Interviewer: How does a nanobody cover exposed hydrophobic side chains while accommodating the arginines around them? That is the problem at this site on a DUF3000 domain-containing protein from Propionibacteriaceae.

The target is: MAADSDETAARQRFDSLVVAIEQFHWRADVSVQTIAAPQRLAEYSYALEADLGRHDEELGSGRLVMLHDPLGSDAWQGTHRLVSLVRADTDFELVTDPLIGEVGWSWFTEALDERKARYRAPAGTVTVVSSRFFGDMNTEPDRAEVEIRTSWTPVLDATTDITAHLAAWQALICHVAGLPPLPEGISPLIPRPWQGPSRDLGDELNNE

The starting nanobody is: EVQLVESGGGLVQAGGSLRLSCVASGITLDRAIMAWYRQPPGNERDWVATIMGDKIAYADSVKGRFTVSRDNAKNTLYLQMNSLEPEDTATYYCWDYLARIWGQGTLVTVSS

Computed backbone of the complex, before any changes:
């Protein structure tokens, strides 16, 4: 009886987080879809992918997994884990900076800190792959790809929910792709202006 | 470019053992969600095992016989397969879940 009640509560908490994720308002240039979560890594799991594009060109992409084990783990320092990959193609000159690893890591931590998305046990890698083209035939421009893999434990309570972490993750995708973040004060939690609106009302109040 | 290269497949008699390797380049396995899949001849790919950090999960059909491990210094994922059965005959693939990248595969044939 008690074990069944605890399992029900854990499932309900996780389902509430999934609902919050599904109600999150992404940037107009970010396309998001749910994907199959990894097999049996945790009691509860949810995964999504995001693509950032403009003018039919993909500028960057990401995949995010949310894991929950009610018993937690020491490695997580908590019961939830977010695991992320974000990548974009970029110009060779931008990734030849010897500090690119530190810069990429700072994009991740600053995205969370600026949005007050509290976290524990952050870990990750910044990987840069570049190609230089040589020879006397066609000259291709040098190419580079930046990949940032991170994992962290969100601190979730009555005052901080998962949506701050989604906003941070979206900002990370934009940084990796070379786009500025949304201006301060524009929150992905702000609903689209009510257009279909309640067409009954189509007034100034629905102009948000 | 990110690449995964499997090796270690071959012909083995039932009851035998093989160790498969998956060498990664262009990524760091330490922070990856990695998986082994297998595709029996004429069938779909079946999940075998997944590893992320210290967490490892196995399909019921291989639990107790197969062991996944990782060597971060060599950036290599392993699948130790013991007590092999003819039903384990398949092409084995490693897979990077987050990057959605498959290796080429390595064929394992278990003869009775």
């Amino acid at each position: 009886m008690a074990a069944d009640s605890d399992e029900t509560a854990a499932r309900q908490r996780f389902d509430s987080l999934v609902v919050a994720i599904e109600q999150f308002h992404w940037r107009a240039d970010v396309s998001v879809q749910t994907i199959a979560a990894p097999q049996r890594l945790a009691e509860y799991s949810y995964a999504l992918e995001a693509d950032l594009g403009r003018h039919d060109e993909e500028l960057g992409s990401g995949r995010l997994v949310m894991l929950h084990d009610p018993l937690g783990s020491d490695a997580w320092q908590g019961t939830h884990r977010l695991v992320s990959l974000v990548r974009a193609d970029t110009d060779f000159e931008l990734v030849t900076d010897p500090l690119i690893g530190e810069v990429g890591w700072s994009w991740f931590t600053e995205a969370l800190d600026e949005r007050k998305a509290r976290y524990r046990a952050p870990a990750g890698t910044v990987t840069v792959v570049s190609s230089r083209f040589f020879g006397d035939m066609n000259t291709e421009p040098d190419r580079a790809e930046v990949e940032i893999r991170t994992s962290w434990t969100p601190v979730l309570d009555a005052t901080t929910d998962i949506t701050a972490h989604l906003a941070a993750w979206q900002a990370l995708i934009c940084h990796v792709a070379g786009l500025p973040p949304l201006p301060e004060g524009i929150s992905p939690l702000i609903p689209r202006p009510w257009q279909g609106p309640s067409r009954d009302l189509g007034d100034e109040l629905n102009n948000e | 470019e990110v690449q995964l290269v499997e090796s270690g497949g071959g012909l083995v008699q039932a009851g035998g053992s093989l160790r498969l390797s998956c060498v990664a380049s262009g990524i760091t396995l330490d922070r990856a969600i990695m998986a082994w899949y297998r595709q029996p001849p004429g069938n779909e790919r079946d999940w075998v095992a997944t590893i992320m950090g210290d967490k490892i999960a196995y399909a019921d059909s291989v639990k107790g016989r197969f062991t996944v491990s990782r060597d971060n210094a060599k950036n290599t994922l392993y699948l130790q397969m013991n007590s092999l059965e003819p039903e384990d005959t398949a092409t084995y693939y490693c897979w990077d879940y987050l990057a959605r990248i498959w290796g080429q595969g390595t064929l394992v044939t278990v003869s009775s």

Designer: All structures and binding outcomes here are computed, not measured. Numbering runs sequentially along each chain, without an antibody scheme. Each mutant derives from the incumbent, the best nanobody so far.

Interviewer: How would you characterise Thr28His with Ile33Met?

Designer: Predicted binding is about unchanged, so the incumbent stays. In CDR1, His28 loses threonine's contact with target Thr125. Met33 keeps target Pro38 and Val83 and adds Leu41 and Val65. Loss and gain may cancel.

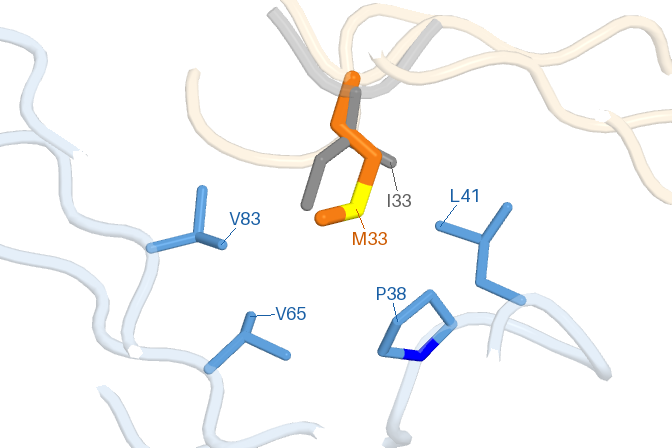
Ile33Met, old side chain gray and new orange, with target Pro38, Leu41, Val65 and Val83 in blue. The close-ups each come from a single predicted structure, whose polar contacts are dashed; only those that persist from model to model count as bonds in the text.

Interviewer: Is Leu98Phe with Ala99Pro harmful or helpful?

Designer: Very harmful, by prediction. In CDR3, Leu98 lies against target Arg63 and Leu85 and hydrogen-bonds to Arg63 through its backbone, while Ala99 only grazes the surface. The mutant cannot be placed reliably, so its contacts offer no explanation.

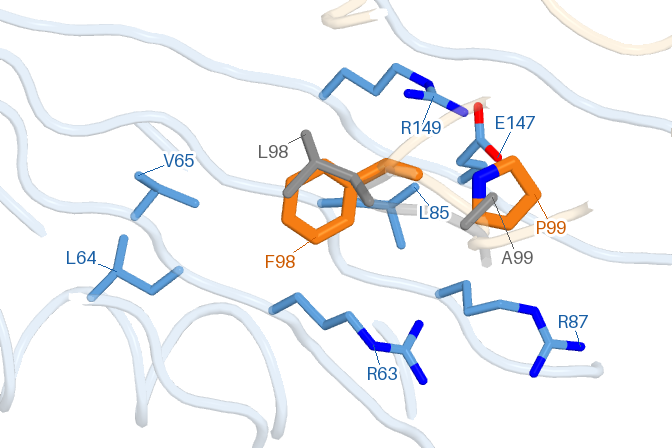
Leu98Phe and Ala99Pro laid onto the earlier pose, near target Arg63, Leu85 and Arg149.

Interviewer: Choose a label for Asp96Gln with Leu98Trp: beneficial, detrimental or neutral.

Designer: Strongly detrimental to computed binding. Gln96 loses aspartate's salt bridge to target Arg149, and the nanobody sits differently, with Trp98 against target His175 and Pro181. Lost charge, added bulk or both could be responsible.

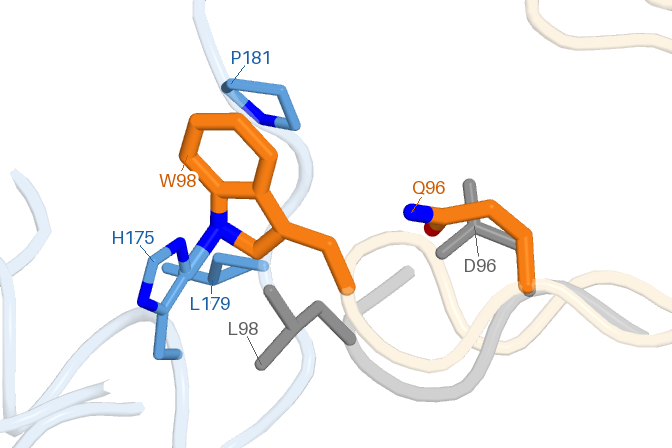
Leu98Trp and Asp96Gln, with the old binder laid onto the new pose, near target His175, Leu179 and Pro181.

Interviewer: Does Asp96Gly with Leu98Phe weaken or strengthen the grip?

Designer: It weakens the predicted grip. Again the salt bridge disappears and the pose changes, taking Phe98 to target His175 and Pro181. Glycine has no side chain to pair with arginine.

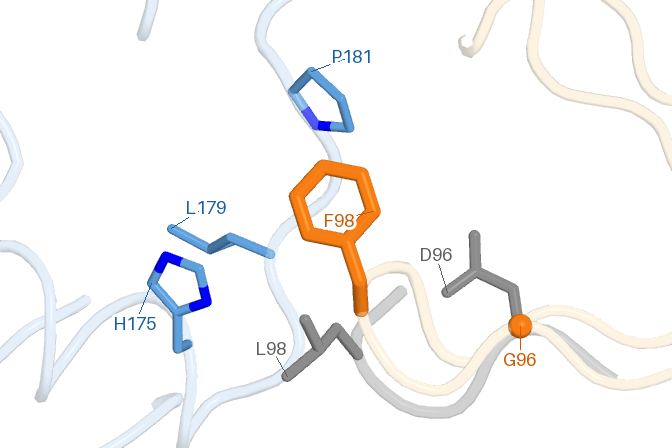
Leu98Phe and Asp96Gly, with the old binder laid onto the new pose, beside target His175 and Pro181.

Interviewer: Are Arg31Pro, Thr50Gln and Ala57Val likely to harm binding?

Designer: No, they are predicted to help, and this becomes the incumbent. Arg31 lies along target Ala123 to Thr125, whereas Pro31 touches Thr125 and Arg149. Removing a positive charge near that arginine may help. In CDR2, Gln50 keeps target Leu41 and its longer, polar side chain hydrogen-bonds to the Gln39 backbone. Val57, like alanine, meets target Arg40. The credit cannot be divided among them.

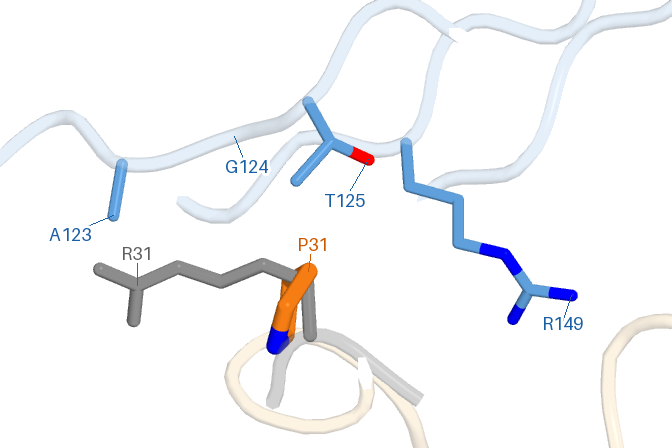
Arg31Pro with target Ala123, Gly124, Thr125 and Arg149.

Interviewer: What is the outcome of Ile33Val with Leu98Phe?

Designer: Greatly impaired binding in the model. The shorter Val33 loses target Val83. Phe98 keeps leucine's contacts and adds target Val65, Val83 and Ser84, so touching more residues need not mean fitting better. Either mutation could be at fault.

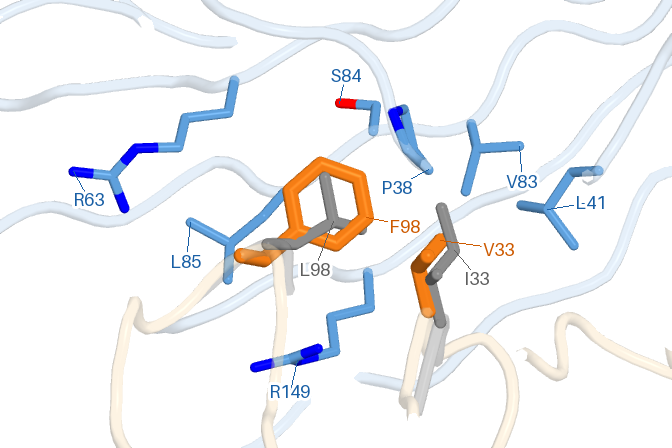
Leu98Phe and Ile33Val among target Pro38, Leu41, Arg63, Val83 and Leu85.

Interviewer: Does Gln50Leu with Arg100Gln help or harm the complex?

Designer: Neither; the prediction is roughly neutral, and the incumbent stands. Leu50 still touches target Leu41 but loses the hydrogen bond to Gln39. In CDR3, Gln100 stays against target Arg63 without arginine's like charge. That relief may offset the lost bond.

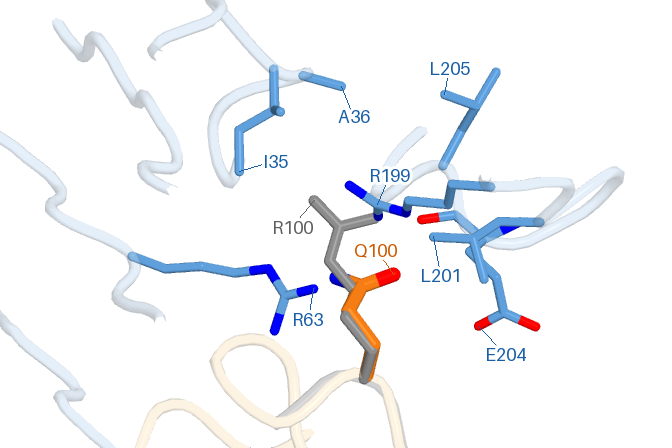
Arg100Gln near target Ile35, Ala36 and Arg63.

Interviewer: Which label fits Tyr97Thr with Leu98Gln?

Designer: Detrimental, by a large predicted margin. Tyr97 hydrogen-bonds to the target's Ala36 backbone and rests against Ala37, Pro38 and Val65; threonine retains only Pro38. Gln98 adds hydrogen bonds to the target backbone at Arg63 and Val83, which apparently cannot make up for losing the ring and the nonpolar leucine.

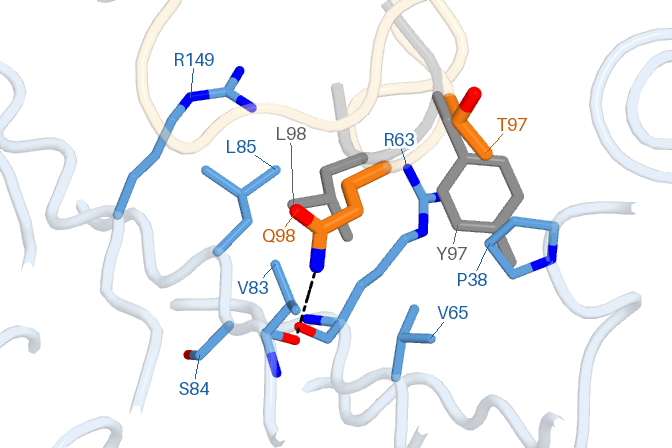
Leu98Gln and Tyr97Thr with target Pro38, Arg63, Val65, Val83 and Leu85.

Interviewer: Does Gly26Ile with Arg100Asn loosen or tighten the hold?

Designer: It tightens the modelled hold, and both carry forward. In CDR1, Ile26 rests on target Thr127, which glycine hardly reaches. Asn100 touches target Arg63 without repelling it, and the backbone hydrogen bond to that arginine passes from binder Leu98 to Tyr97. New packing and charge relief may both contribute.

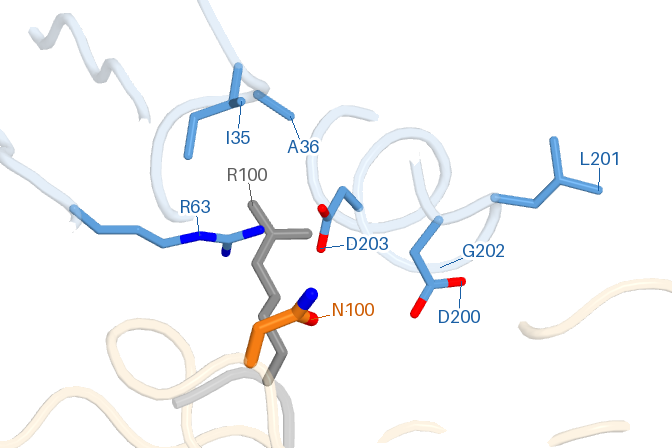
Arg100Asn near target Ile35, Ala36, Arg63 and Asp203.

Interviewer: Is Ile33Thr with Lys55Trp likely to be harmful?

Designer: Yes, it is expected to be very harmful. In CDR2, Lys55 forms a salt bridge with target Asp69 and a hydrogen bond to the Leu41 backbone; tryptophan merely brushes both residues. The smaller, polar Thr33 gives up target Pro38 and Val83 and scarcely reaches Leu41. Charge pairing and hydrophobic packing go together here.

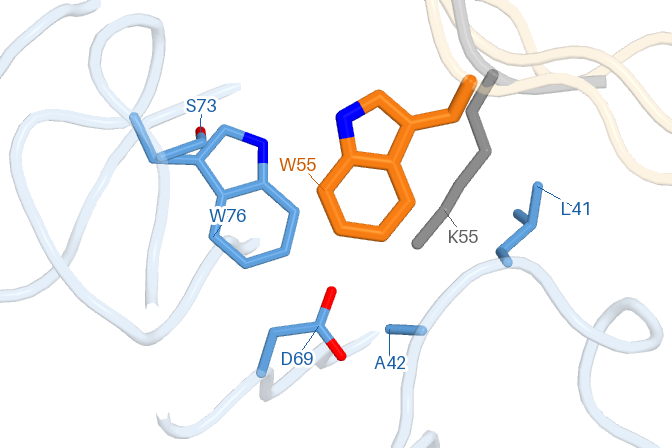
Lys55Trp beside target Leu41, Asp69, Ser73 and Trp76.

Interviewer: Characterise the outcome of Asp96Ser with Leu98Trp.

Designer: Predicted binding is severely impaired. The incumbent's Asp96 pairs with target Arg149, and its Leu98 meets target Ser84 and Leu85. No dependable pose emerges for the mutant, so blaming charge or bulk remains an inference.

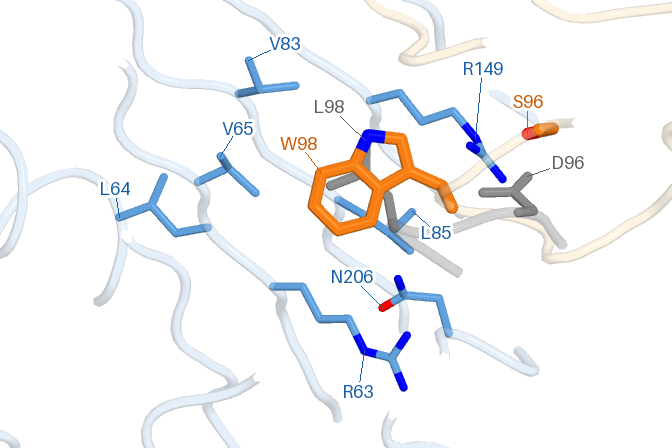
Leu98Trp and Asp96Ser with target Arg63, Val83, Leu85 and Arg149.

Interviewer: Are Gln50Val, Asp96Met and Asn100Gln helpful or harmful?

Designer: Very harmful to the modelled complex, whose pose shifts. Val50 keeps target Leu41 but loses Pro38 and the Gln39 hydrogen bond. Met96 only skims target Arg149, and Gln100 draws away from target Arg63. Binder Leu98 is retained this time, which adds to the case for the salt bridge without isolating it.

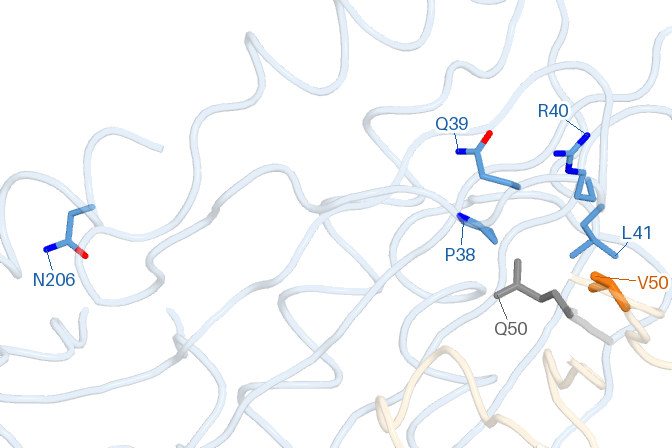
Gln50Val beside target Pro38, Gln39, Arg40 and Leu41.

Interviewer: Is Ile33Phe with Trp95Asn beneficial, detrimental or neutral?

Designer: Detrimental, by prediction. Phe33 adds target Val65 and Leu67 to isoleucine's contacts, but Asn95 in CDR3 loses tryptophan's packing against target Asp203 and Asn206. Hydrogen bonds from binder Gln50 and Tyr58 to target Gln39 and Arg40 also vanish. Those losses may outweigh the ring's reach.

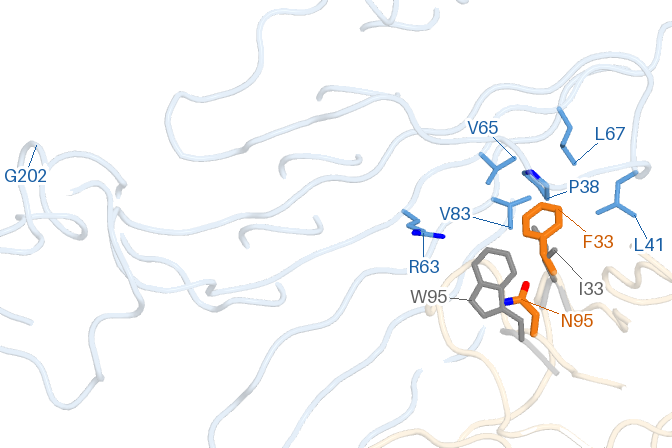
Ile33Phe and Trp95Asn with target Pro38, Leu41, Val65, Leu67 and Val83.

Interviewer: Does Pro31Ala with Tyr97Asn strengthen or weaken the grip?

Designer: It weakens the computed grip. Pro31 now meets target Gly124, Arg149, Thr150 and Ser151; alanine keeps only Arg149. Asn97 preserves the backbone bond to target Arg63 but loses tyrosine's packing and its bond to Ala36. Both replacements seem to leave surface uncovered.

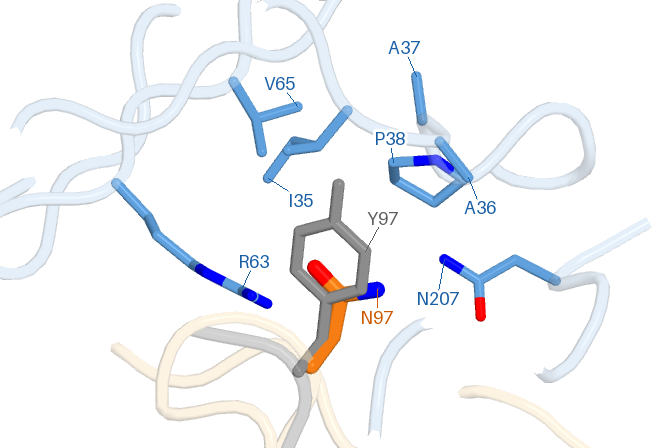
Tyr97Asn near target Ala36, Ala37, Pro38, Arg63 and Val65.

Interviewer: Is Pro31Met with Val57Pro likely to hurt binding?

Designer: No, it is predicted to be beneficial, and both are kept. Met31 gives up target Ser151 but adds Ala123 and Thr125, plausibly because a long, flexible side chain can lie across these strands. Pro57 keeps target Arg40 and adds Leu41. Either could supply the gain.

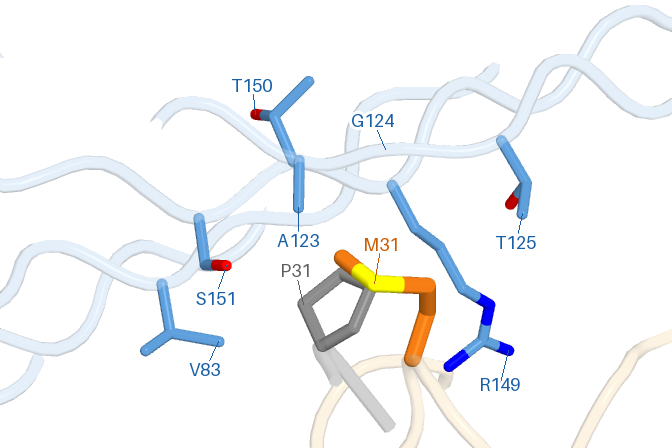
Pro31Met with target Ala123, Gly124, Thr125, Arg149 and Thr150.

Interviewer: Which design is best overall?

Designer: That last mutant, carrying Gly26Ile, Arg31Met, Thr50Gln, Ala57Pro and Arg100Asn. Its predicted binding is far better than the start's, and its interface is modelled with confidence.

Its sequence is: EVQLVESGGGLVQAGGSLRLSCVASIITLDMAIMAWYRQPPGNERDWVAQIMGDKIPYADSVKGRFTVSRDNAKNTLYLQMNSLEPEDTATYYCWDYLANIWGQGTLVTVSS

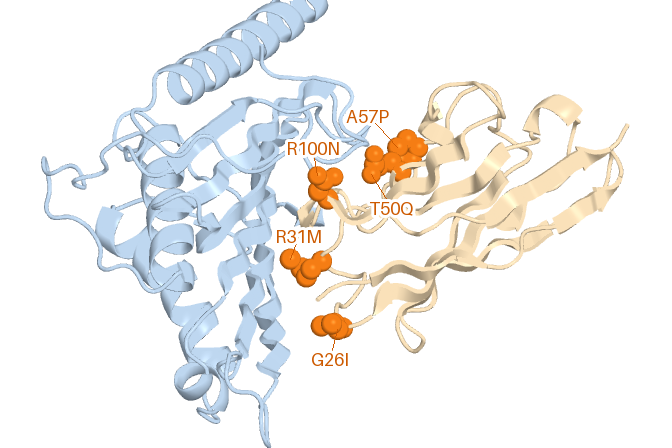
The final complex, target pale blue and binder pale orange, with side chains that differ from the start as orange spheres.

Interviewer: What does this target want from a binder?

Designer: The predictions favor a hydrophobic centre: binder Ile33 against target Pro38, Leu41 and Val83, an aromatic Tyr97 over target Ala36 to Pro38, and Leu98 along target Val83 to Leu85. Around it they favor complementary charges, with binder Asp96, Lys55 and Asp60 pairing with target Arg149, Asp69 and Arg40, respectively. They also favor nonpolar side chains at binder positions 26, 31 and 57, a hydrogen-bonding glutamine at 50, and a neutral asparagine at 100 beside target Arg63.

Because every mutation comes with others, these preferences are inferred. The predictions argue against combinations that remove the charge at binder position 96 or 55, shrink Tyr97, Trp95 or Ile33, or make Leu98 aromatic or polar, even where new contacts appear.